Biochemist: The target is an ArsR/SmtB family transcription factor from Actinomycetes: MADPTRPKLLTQIHLHPDSRVGELAEACGVTPTAASQALRVLRDQGWVEAHQQGPSVRYRLVDGAVHTVLHLMGQTHDH

The starting antibody Fv, numbered sequentially along each chain, is: VH: QVQLVQSGAEVKKPGASVKVSCKAFGYTFTDYHIHWVRQAPGQGLEWVGWIDPKNGETNYAQKFQGRVTMTRDTSISTAYMELSRLRSDDTAVYYCARQDPEHGALDIWGQGTMVTVSS VL: DIQMTQSPSSVSASVGDRVTIACRASESVIAYLNWYQQRPGKAPQLLIYAASILQSGVPSRFSGSGSGTDFTLTINSLQPEDFATYYCQQSDSDPNTFGGGTKLEIK

This is the structural model for those sequences.
Amino acid sequence: MADPTRPKLLTQIHLHPDSRVGELAEACGVTPTAASQALRVLRDQGWVEAHQQGPSVRYRLVDGAVHTVLHLMGQTHDH
Amino acid sequence: QVQLVQSGAEVKKPGASVKVSCKAFGYTFTDYHIHWVRQAPGQGLEWVGWIDPKNGETNYAQKFQGRVTMTRDTSISTAYMELSRLRSDDTAVYYCARQDPEHGALDIWGQGTMVTVSS
Amino acid sequence: DIQMTQSPSSVSASVGDRVTIACRASESVIAYLNWYQQRPGKAPQLLIYAASILQSGVPSRFSGSGSGTDFTLTINSLQPEDFATYYCQQSDSDPNTFGGGTKLEIK
Repeated sequence: MADPTRPKLLTQIHLHPDSRVGELAEACGVTPTAASQALRVLRDQGWVEAHQQGPSVRYRLVDGAVHTVLHLMGQTHDH
Repeated sequence: QVQLVQSGAEVKKPGASVKVSCKAFGYTFTDYHIHWVRQAPGQGLEWVGWIDPKNGETNYAQKFQGRVTMTRDTSISTAYMELSRLRSDDTAVYYCARQDPEHGALDIWGQGTMVTVSS
Repeated sequence: DIQMTQSPSSVSASVGDRVTIACRASESVIAYLNWYQQRPGKAPQLLIYAASILQSGVPSRFSGSGSGTDFTLTINSLQPEDFATYYCQQSDSDPNTFGGGTKLEIK
């Protein structure tokens, strides 16, 4: 089974765009370290983009990732 | 290798202004906010404000609004803090520090610049 | 503004002791809580960020815990170089306020 942290983060970022790593960690029930590491992977893979808004880095889905995340959410909920 | 180097100590009279510099080495200057933090003799740390070197945006503690100006020169990777209408209770060590934008921590500090305000 | 209350303001301890320093925020800062060590005559240095993550190069005898409003810095088996002043700071919102500091002195 793939690491559940990444799908949780993608789902959370979809629902709450422009969230900070600490907010995502809290919402997903993971440590700040785990969230930060997973976000780095997701960013490197082109799923999320990071942008600085004021003093903080915030995350949103890359435009093309929305459809894949919605499919992921649909598969999880359908069964 | 990553460091912030500040200008030397200053002695000023009340009513004057002081401008402290903070030169960045070993990293991309425009990727990190620079915070200014001061410490009066025997006292704790006091946040003054930050500057975003990318666009020059600033945010100052309310206590310093109207007396502090933060600027930068990206061509020499240097941040500045100018404090005007100095009073004796502005006597302090002034630090610049780099903010990690992921967690908000001040991960690299300058060595500090002592500013003494006396008649 | 989020107030940061640090306790105790000073503590005397011996080499080898375990010391705990508390920091309380007036409202939740989630895990945006950082700890700094300041040795006499030196600039502060980052010790712990995100409440519990050790900065690179920080000895494992230091640990941080907490989330929300209540945070703790623990130093196990004090060494001579640990006698310094410790500050917490929240980085959740501007102004990024500091605690009042805890001076750790040799007994």

Structural biologist: The structures and outcomes here are all computed predictions, with no binding measurements behind them.

Biochemist: The first trial is A to Y at position L:31, where L: marks the light chain, H: the heavy chain, and no prefix the target. Suppose I say it impairs recognition. True?

Structural biologist: True, predicted recognition is impaired. L:A31, in CDR-L1, only grazes P32. The tyrosine variant has no reliable placement on the target, so contacts cannot explain the loss. The starting design stays.

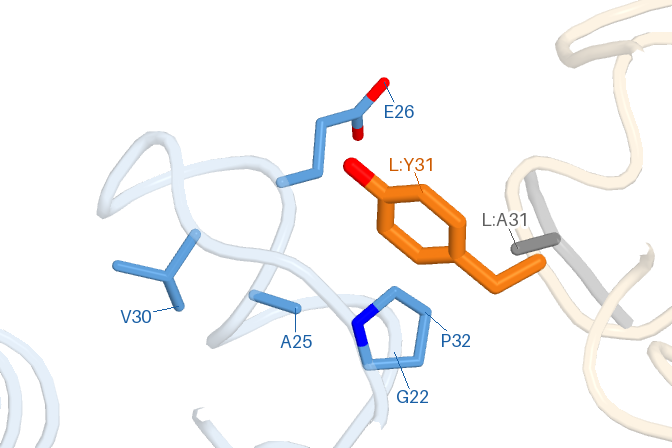
A to Y at position L:31 is overlaid on the earlier pose near A25, E26 and P32, with the old side chain gray, the new one orange and target residues blue. In every panel, a dashed line is a polar contact in that particular model; only those that persist from model to model count as bonds in the text.

Biochemist: Is H to T at position H:33 an upgrade?

Structural biologist: No, it's a predicted downgrade. H:H33, in CDR-H1, hydrogen bonds to Q52 and the G54 backbone and rests against P55. The variant's pose is uncertain, but threonine may be too short to span those residues.

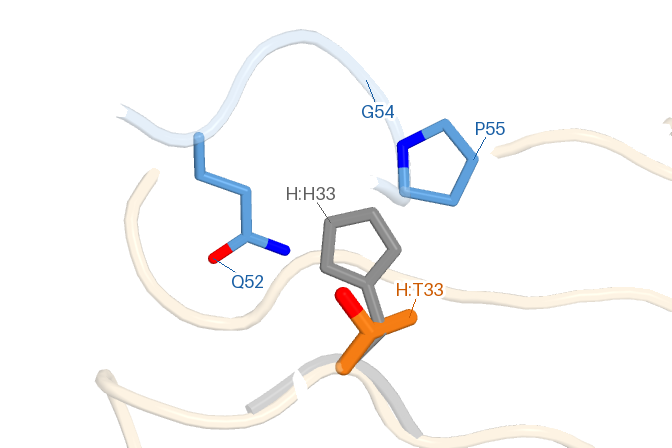
H to T at position H:33 is overlaid on the earlier pose beside Q52, G54 and P55.

Biochemist: What's the verdict on Y to W at position L:32?

Structural biologist: Unfavourable, with weaker predicted binding. L:Y32, in CDR-L1, lies against R20 and G22 and hydrogen bonds to the G22 backbone. Tryptophan gives no dependable pose; it is bulkier and lacks the hydroxyl, and either could matter.

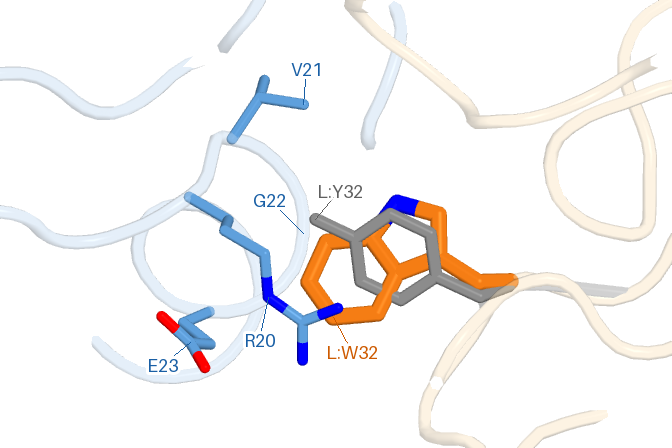
Y to W at position L:32 is overlaid on the earlier pose beside R20 and G22.

Biochemist: Y to D at position L:32 would impair recognition. True?

Structural biologist: True, and the predicted loss is large. The variant cannot be placed with confidence. Aspartate might attract R20, but that presumably cannot replace the ring's packing and the hydroxyl's reach to G22.

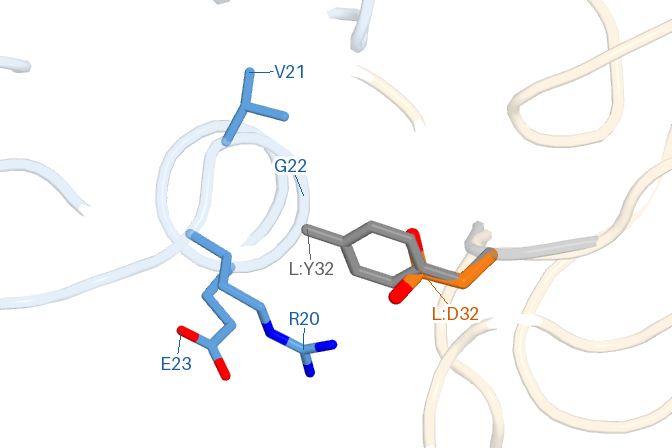
Y to D at position L:32 is set on the earlier pose near R20, G22 and E23.

Biochemist: Does D to Y at position L:92 improve on the best design so far?

Structural biologist: No, it's a steep downgrade in predicted binding. L:D92, in CDR-L3, forms a salt bridge with R20 and also hydrogen bonds to it through its own backbone. No trustworthy pose emerges with tyrosine, though losing the negative charge is a likely cause.

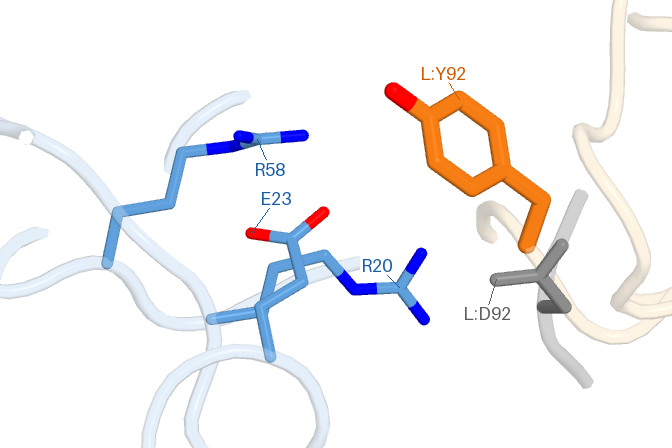
D to Y at position L:92 is shown with R20, E23 and R58.

Biochemist: How does A to R at position L:50 fare?

Structural biologist: Badly, with far weaker binding expected. L:A50, in CDR-L2, sits against P32 on a target helix. The new contacts are unresolved, but a long, charged arginine probably fits poorly where a methyl group meets a proline ring.

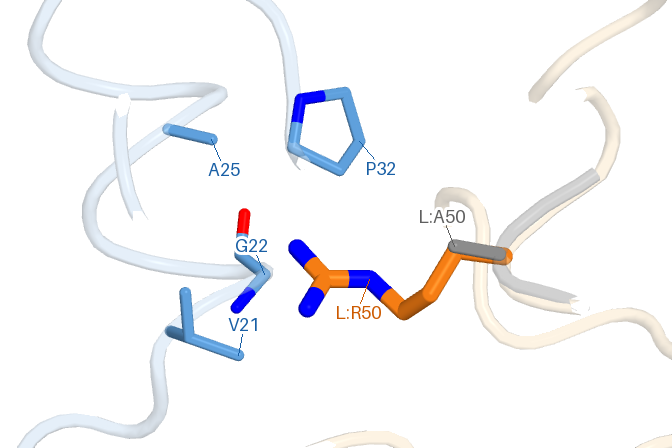
A to R at position L:50 is overlaid on the earlier pose near A25 and P32.

Biochemist: Together, P to L at position H:101 and E to V at position H:102 would impair recognition. True?

Structural biologist: True, severely so in the prediction. In CDR-H3, H:P101 contacts the strand residue V57 and shares a backbone hydrogen bond with it. H:E102 lies against V21 and Y59 and hydrogen bonds to the latter. Leucine may loosen the loop, and valine's side chain cannot hydrogen bond, but the pose is uncertain and neither substitution is isolated.

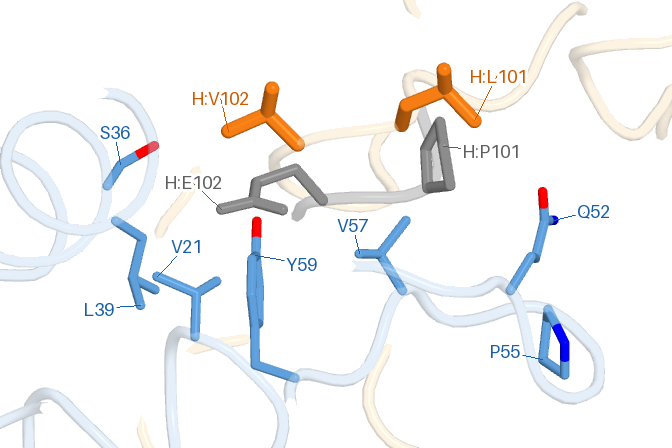
P to L at position H:101 and E to V at position H:102 are overlaid on the earlier pose near V21, V57 and Y59.

Biochemist: Is N to Y at position L:96 an upgrade over the starting design?

Structural biologist: Yes, it's a predicted upgrade. L:N96, in CDR-L3, has no consistent contact with the target, whereas tyrosine reaches P55 in a target loop. Aromatic rings pack well against proline, which plausibly explains the gain. This substitution is carried forward.

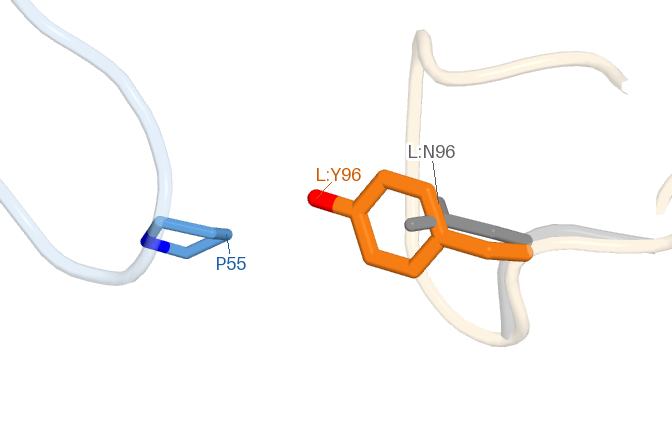
N to Y at position L:96 is shown with P55.

Biochemist: What's the verdict on Y to F at position L:32?

Structural biologist: Unfavourable, with much weaker predicted binding, so L:Y32 stays. Phenylalanine removes only the hydroxyl. That points to the hydrogen bond with the G22 backbone as important, although the variant offers no reliable pose to check.

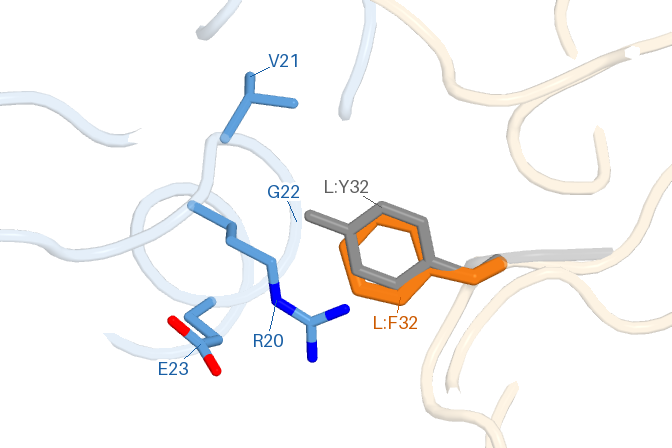
Y to F at position L:32 is set on the earlier pose beside R20 and G22.

Biochemist: Combining D to Y at position H:52 with A to Y at position L:31 would impair recognition. True?

Structural biologist: Not true; predicted recognition improves, and both are kept. H:D52, in CDR-H2, has no lasting contact, and H:Y52 just brushes Q52. Where L:A31 only grazes P32, L:Y31 spreads across the helical surface of G22, A25, E26 and P32. Meanwhile, H:H33 loses its hydrogen bond and packing with G54.

The broader packing looks useful, yet L:Y31 alone fares worse in the starting design. The difference could come from H:Y52 or from L:Y96 now being present, so neither new substitution earns sole credit.

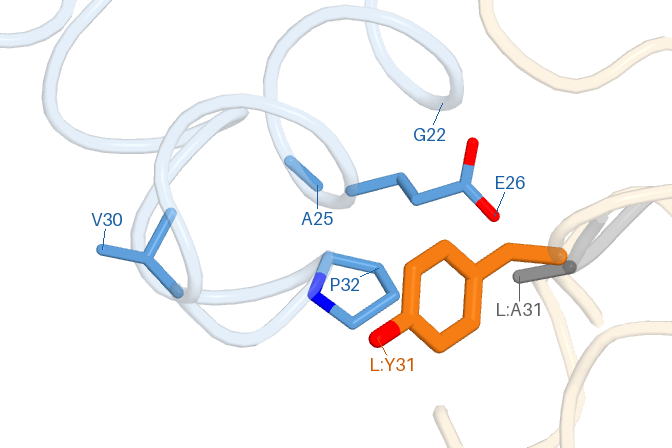
A to Y at position L:31 is shown with G22, A25, E26 and P32.

Biochemist: Is H to W at position H:103 an upgrade over the best design so far?

Structural biologist: Yes, a large predicted upgrade, and it is carried forward. H:H103, in CDR-H3, touches V21 and hydrogen bonds to S36. Tryptophan preserves those interactions and extends to G22 and P32, so it probably fills this helical patch better while still offering a ring NH. Elsewhere, H:Q99 gains a hydrogen bond to the P55 backbone, and H:P101 lets go of V57.

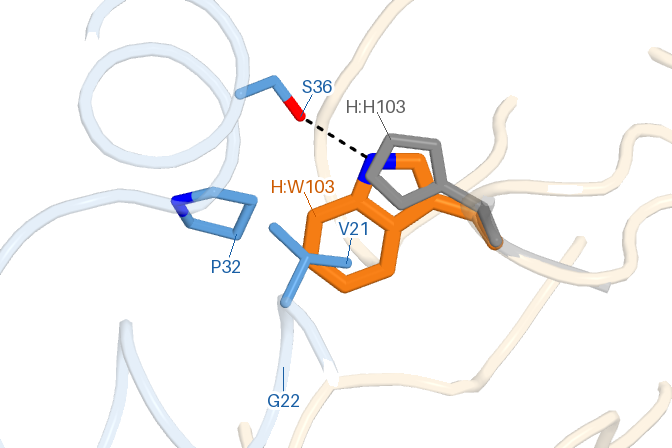
H to W at position H:103 is shown with V21, G22, P32 and S36.

Biochemist: And the verdict on W to F at position H:103?

Structural biologist: Unfavourable; modelled binding weakens. Phenylalanine touches V21, P32 and S36, but gives up the G22 contact and the S36 hydrogen bond. H:P101 regains its backbone bond to V57, while H:E102 stops packing against Y59. Tryptophan stays, apparently because it combines a broad ring with a hydrogen bond donor.

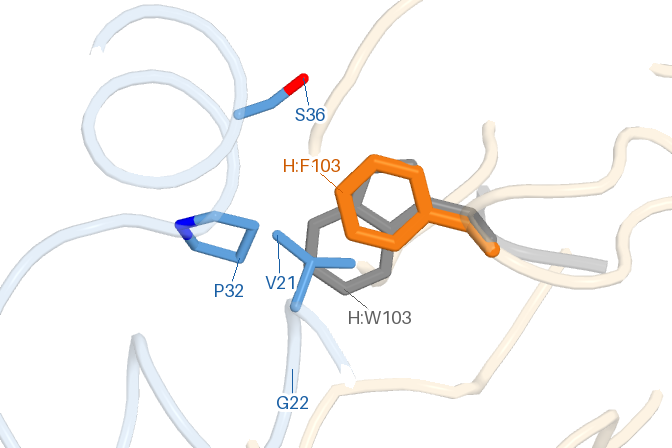
W to F at position H:103 is shown among V21, G22, P32 and S36.

Biochemist: I to R at position L:30 with Y to W at position L:32 would impair recognition. True?

Structural biologist: True, by a wide predicted margin. L:I30, in CDR-L1, rests against E26. Arginine forms salt bridges with E23 and E26, but also brings its positive charge close to R20. L:W32 still covers R20 and G22 without tyrosine's hydrogen bond. Packing returns between H:P101 and V57 and disappears between H:E102 and Y59. Repulsion, the missing bond or both may outweigh the new salt bridges.

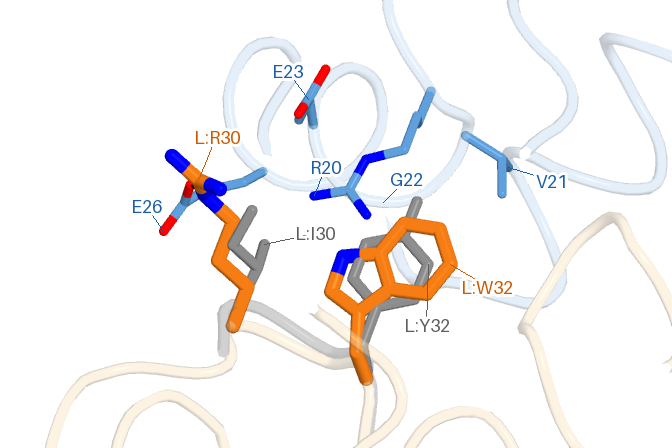
I to R at position L:30 and Y to W at position L:32 are shown with R20, G22, E23 and E26.

Biochemist: Is I to H at both positions L:30 and L:53 an upgrade?

Structural biologist: No, it's a major predicted downgrade. L:H30 contacts E26 as isoleucine does. In CDR-L2, L:H53 trades isoleucine's packing against P32 and T33 for a hydrogen bond to T33, and H:W103 loses its bond to S36. Less nonpolar cover over P32 may be the cost, but the substitutions cannot be judged separately.

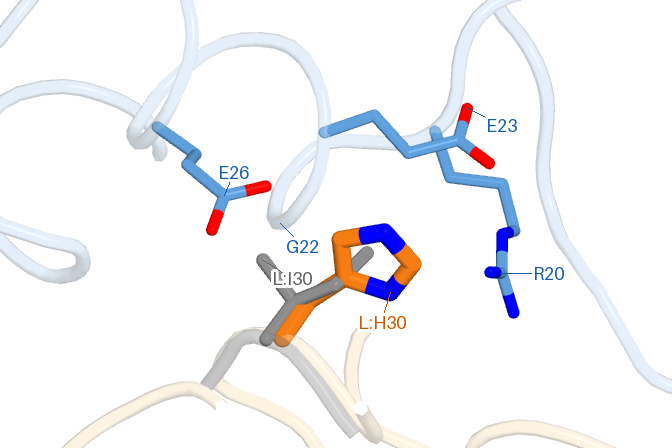
I to H at position L:30 is shown with R20, E23 and E26.

Biochemist: What's the verdict on Y to F at position L:32 plus S to D at position L:91?

Structural biologist: Unfavourable, with weaker binding expected. L:S91, in CDR-L3, has no regular partner, while L:D91 makes a salt bridge and a backbone hydrogen bond to R20. L:F32 lies against R20, G22 and E23 but lacks the bond to G22.

CDR-H3 contacts shift too. H:P101 recovers V57, H:Q99 loses its bond to P55, and H:W103 leaves G22 and touches S36 without hydrogen bonding. The added charge pair apparently cannot make up for those losses.

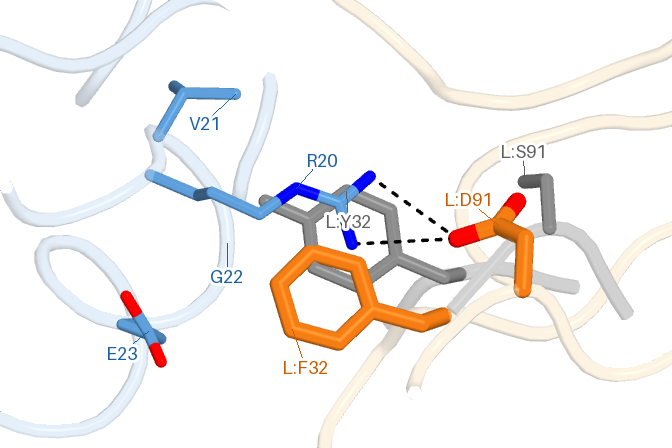
Y to F at position L:32 and S to D at position L:91 are shown with R20, G22 and E23.

Biochemist: In the best design so far, Y to D at position L:32 would impair recognition. True?

Structural biologist: True, predicted recognition falls sharply, as it does in the starting design. Aspartate forms a salt bridge with R20 but gives up tyrosine's packing and its bond to G22. L:D92 loses its backbone bond to R20, and H:E102 gains a bond to S36 while losing packing against Y59. Complementary charge alone seems insufficient here.

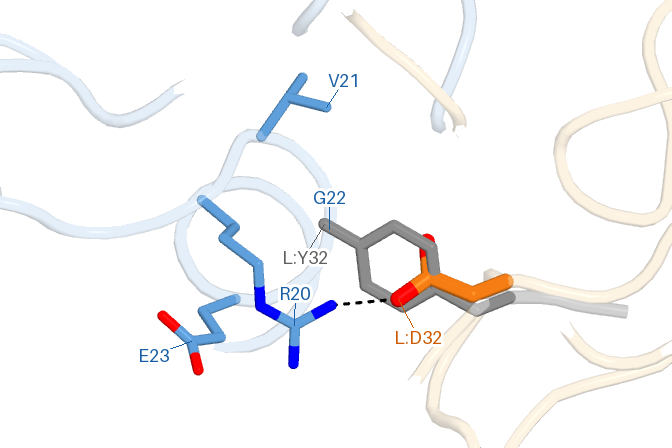
Y to D at position L:32 is shown with R20, V21, G22 and E23.

Biochemist: Is Y to E at position L:32 an upgrade?

Structural biologist: No, it's a large downgrade in modelled binding. Despite being longer than aspartate, glutamate only skims R20 and G22, and tyrosine's hydrogen bond is gone. H:P101 regains its V57 contacts, while H:E102 loses packing against Y59. Again, an acid seems a poor replacement for a ring bearing a hydroxyl.

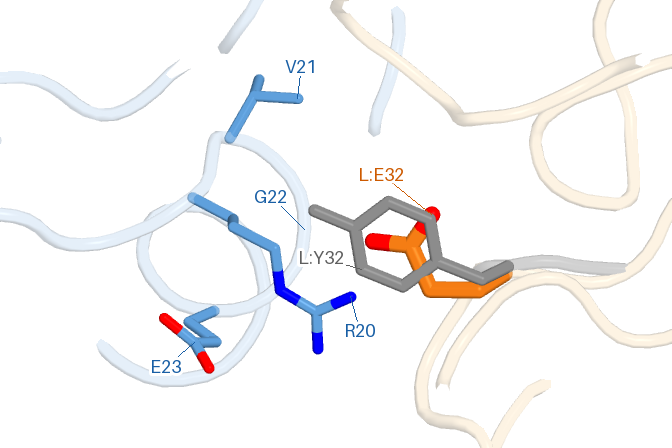
Y to E at position L:32 is shown beside R20 and G22.

Biochemist: What's the verdict on E to D at position H:102 with Y to S at position L:32?

Structural biologist: Unfavourable, with far weaker predicted binding. H:D102 keeps the hydrogen bond to Y59 but no longer packs against V21 or Y59. L:S32 has a hydroxyl, yet holds none of tyrosine's contacts with R20 and G22. Both side chains may be too short, though their shares of the loss are unknown.

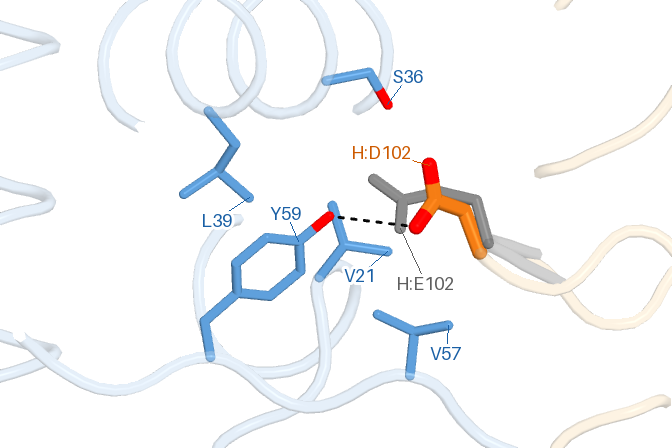
E to D at position H:102 is shown with V21, S36 and Y59.

Biochemist: Which design ranks best overall?

Structural biologist: The one combining N to Y at position L:96, D to Y at position H:52, A to Y at position L:31 and H to W at position H:103. Its interface is confidently modelled, and its predicted binding is far better than the start's.

Its sequence is: VH: QVQLVQSGAEVKKPGASVKVSCKAFGYTFTDYHIHWVRQAPGQGLEWVGWIYPKNGETNYAQKFQGRVTMTRDTSISTAYMELSRLRSDDTAVYYCARQDPEWGALDIWGQGTMVTVSS VL: DIQMTQSPSSVSASVGDRVTIACRASESVIYYLNWYQQRPGKAPQLLIYAASILQSGVPSRFSGSGSGTDFTLTINSLQPEDFATYYCQQSDSDPYTFGGGTKLEIK

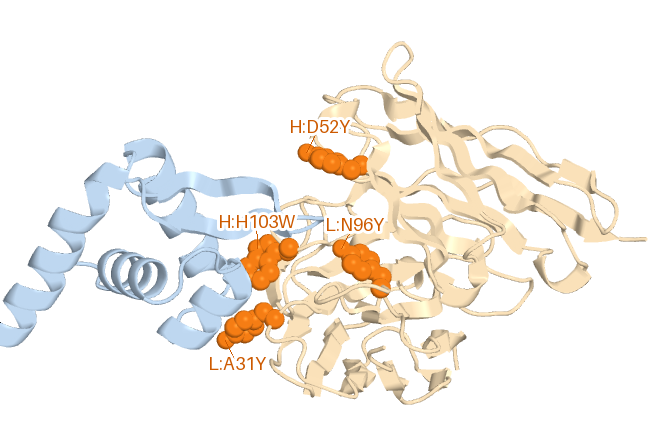
The whole final complex shows the target in pale blue and the binder in pale orange, with side chains that differ from the start as orange spheres.

Biochemist: So what does this target want from a binder?

Structural biologist: The predictions favour aromatic side chains that both pack and hydrogen bond on the target's helical surface. L:Y32 covers R20 and G22 and bonds to the G22 backbone, while H:W103 covers V21, G22 and P32 and bonds to S36. Around them, the preferred arrangement is an acidic L:D92 for R20, a small L:A50 and nonpolar L:I53 against P32, and L:I30 against E26.

Along the target's strands and loop, H:E102 reaches Y59, H:H33 meets Q52 and P55, H:W50 rests against P55, and H:Q99 bonds to the P55 backbone. L:Y96 is favoured too, although its P55 contact is not evident in the final model. L:Y31 adds packing over A25, E26 and P32, but comes out ahead only in designs that also carry H:Y52 and L:Y96.

The predictions argue against replacing L:Y32, even with another aromatic, and against arginine at L:50, tyrosine at L:92, threonine at H:33 or phenylalanine at H:103. They also disfavour gaining a salt bridge at the expense of existing packing and hydrogen bonds.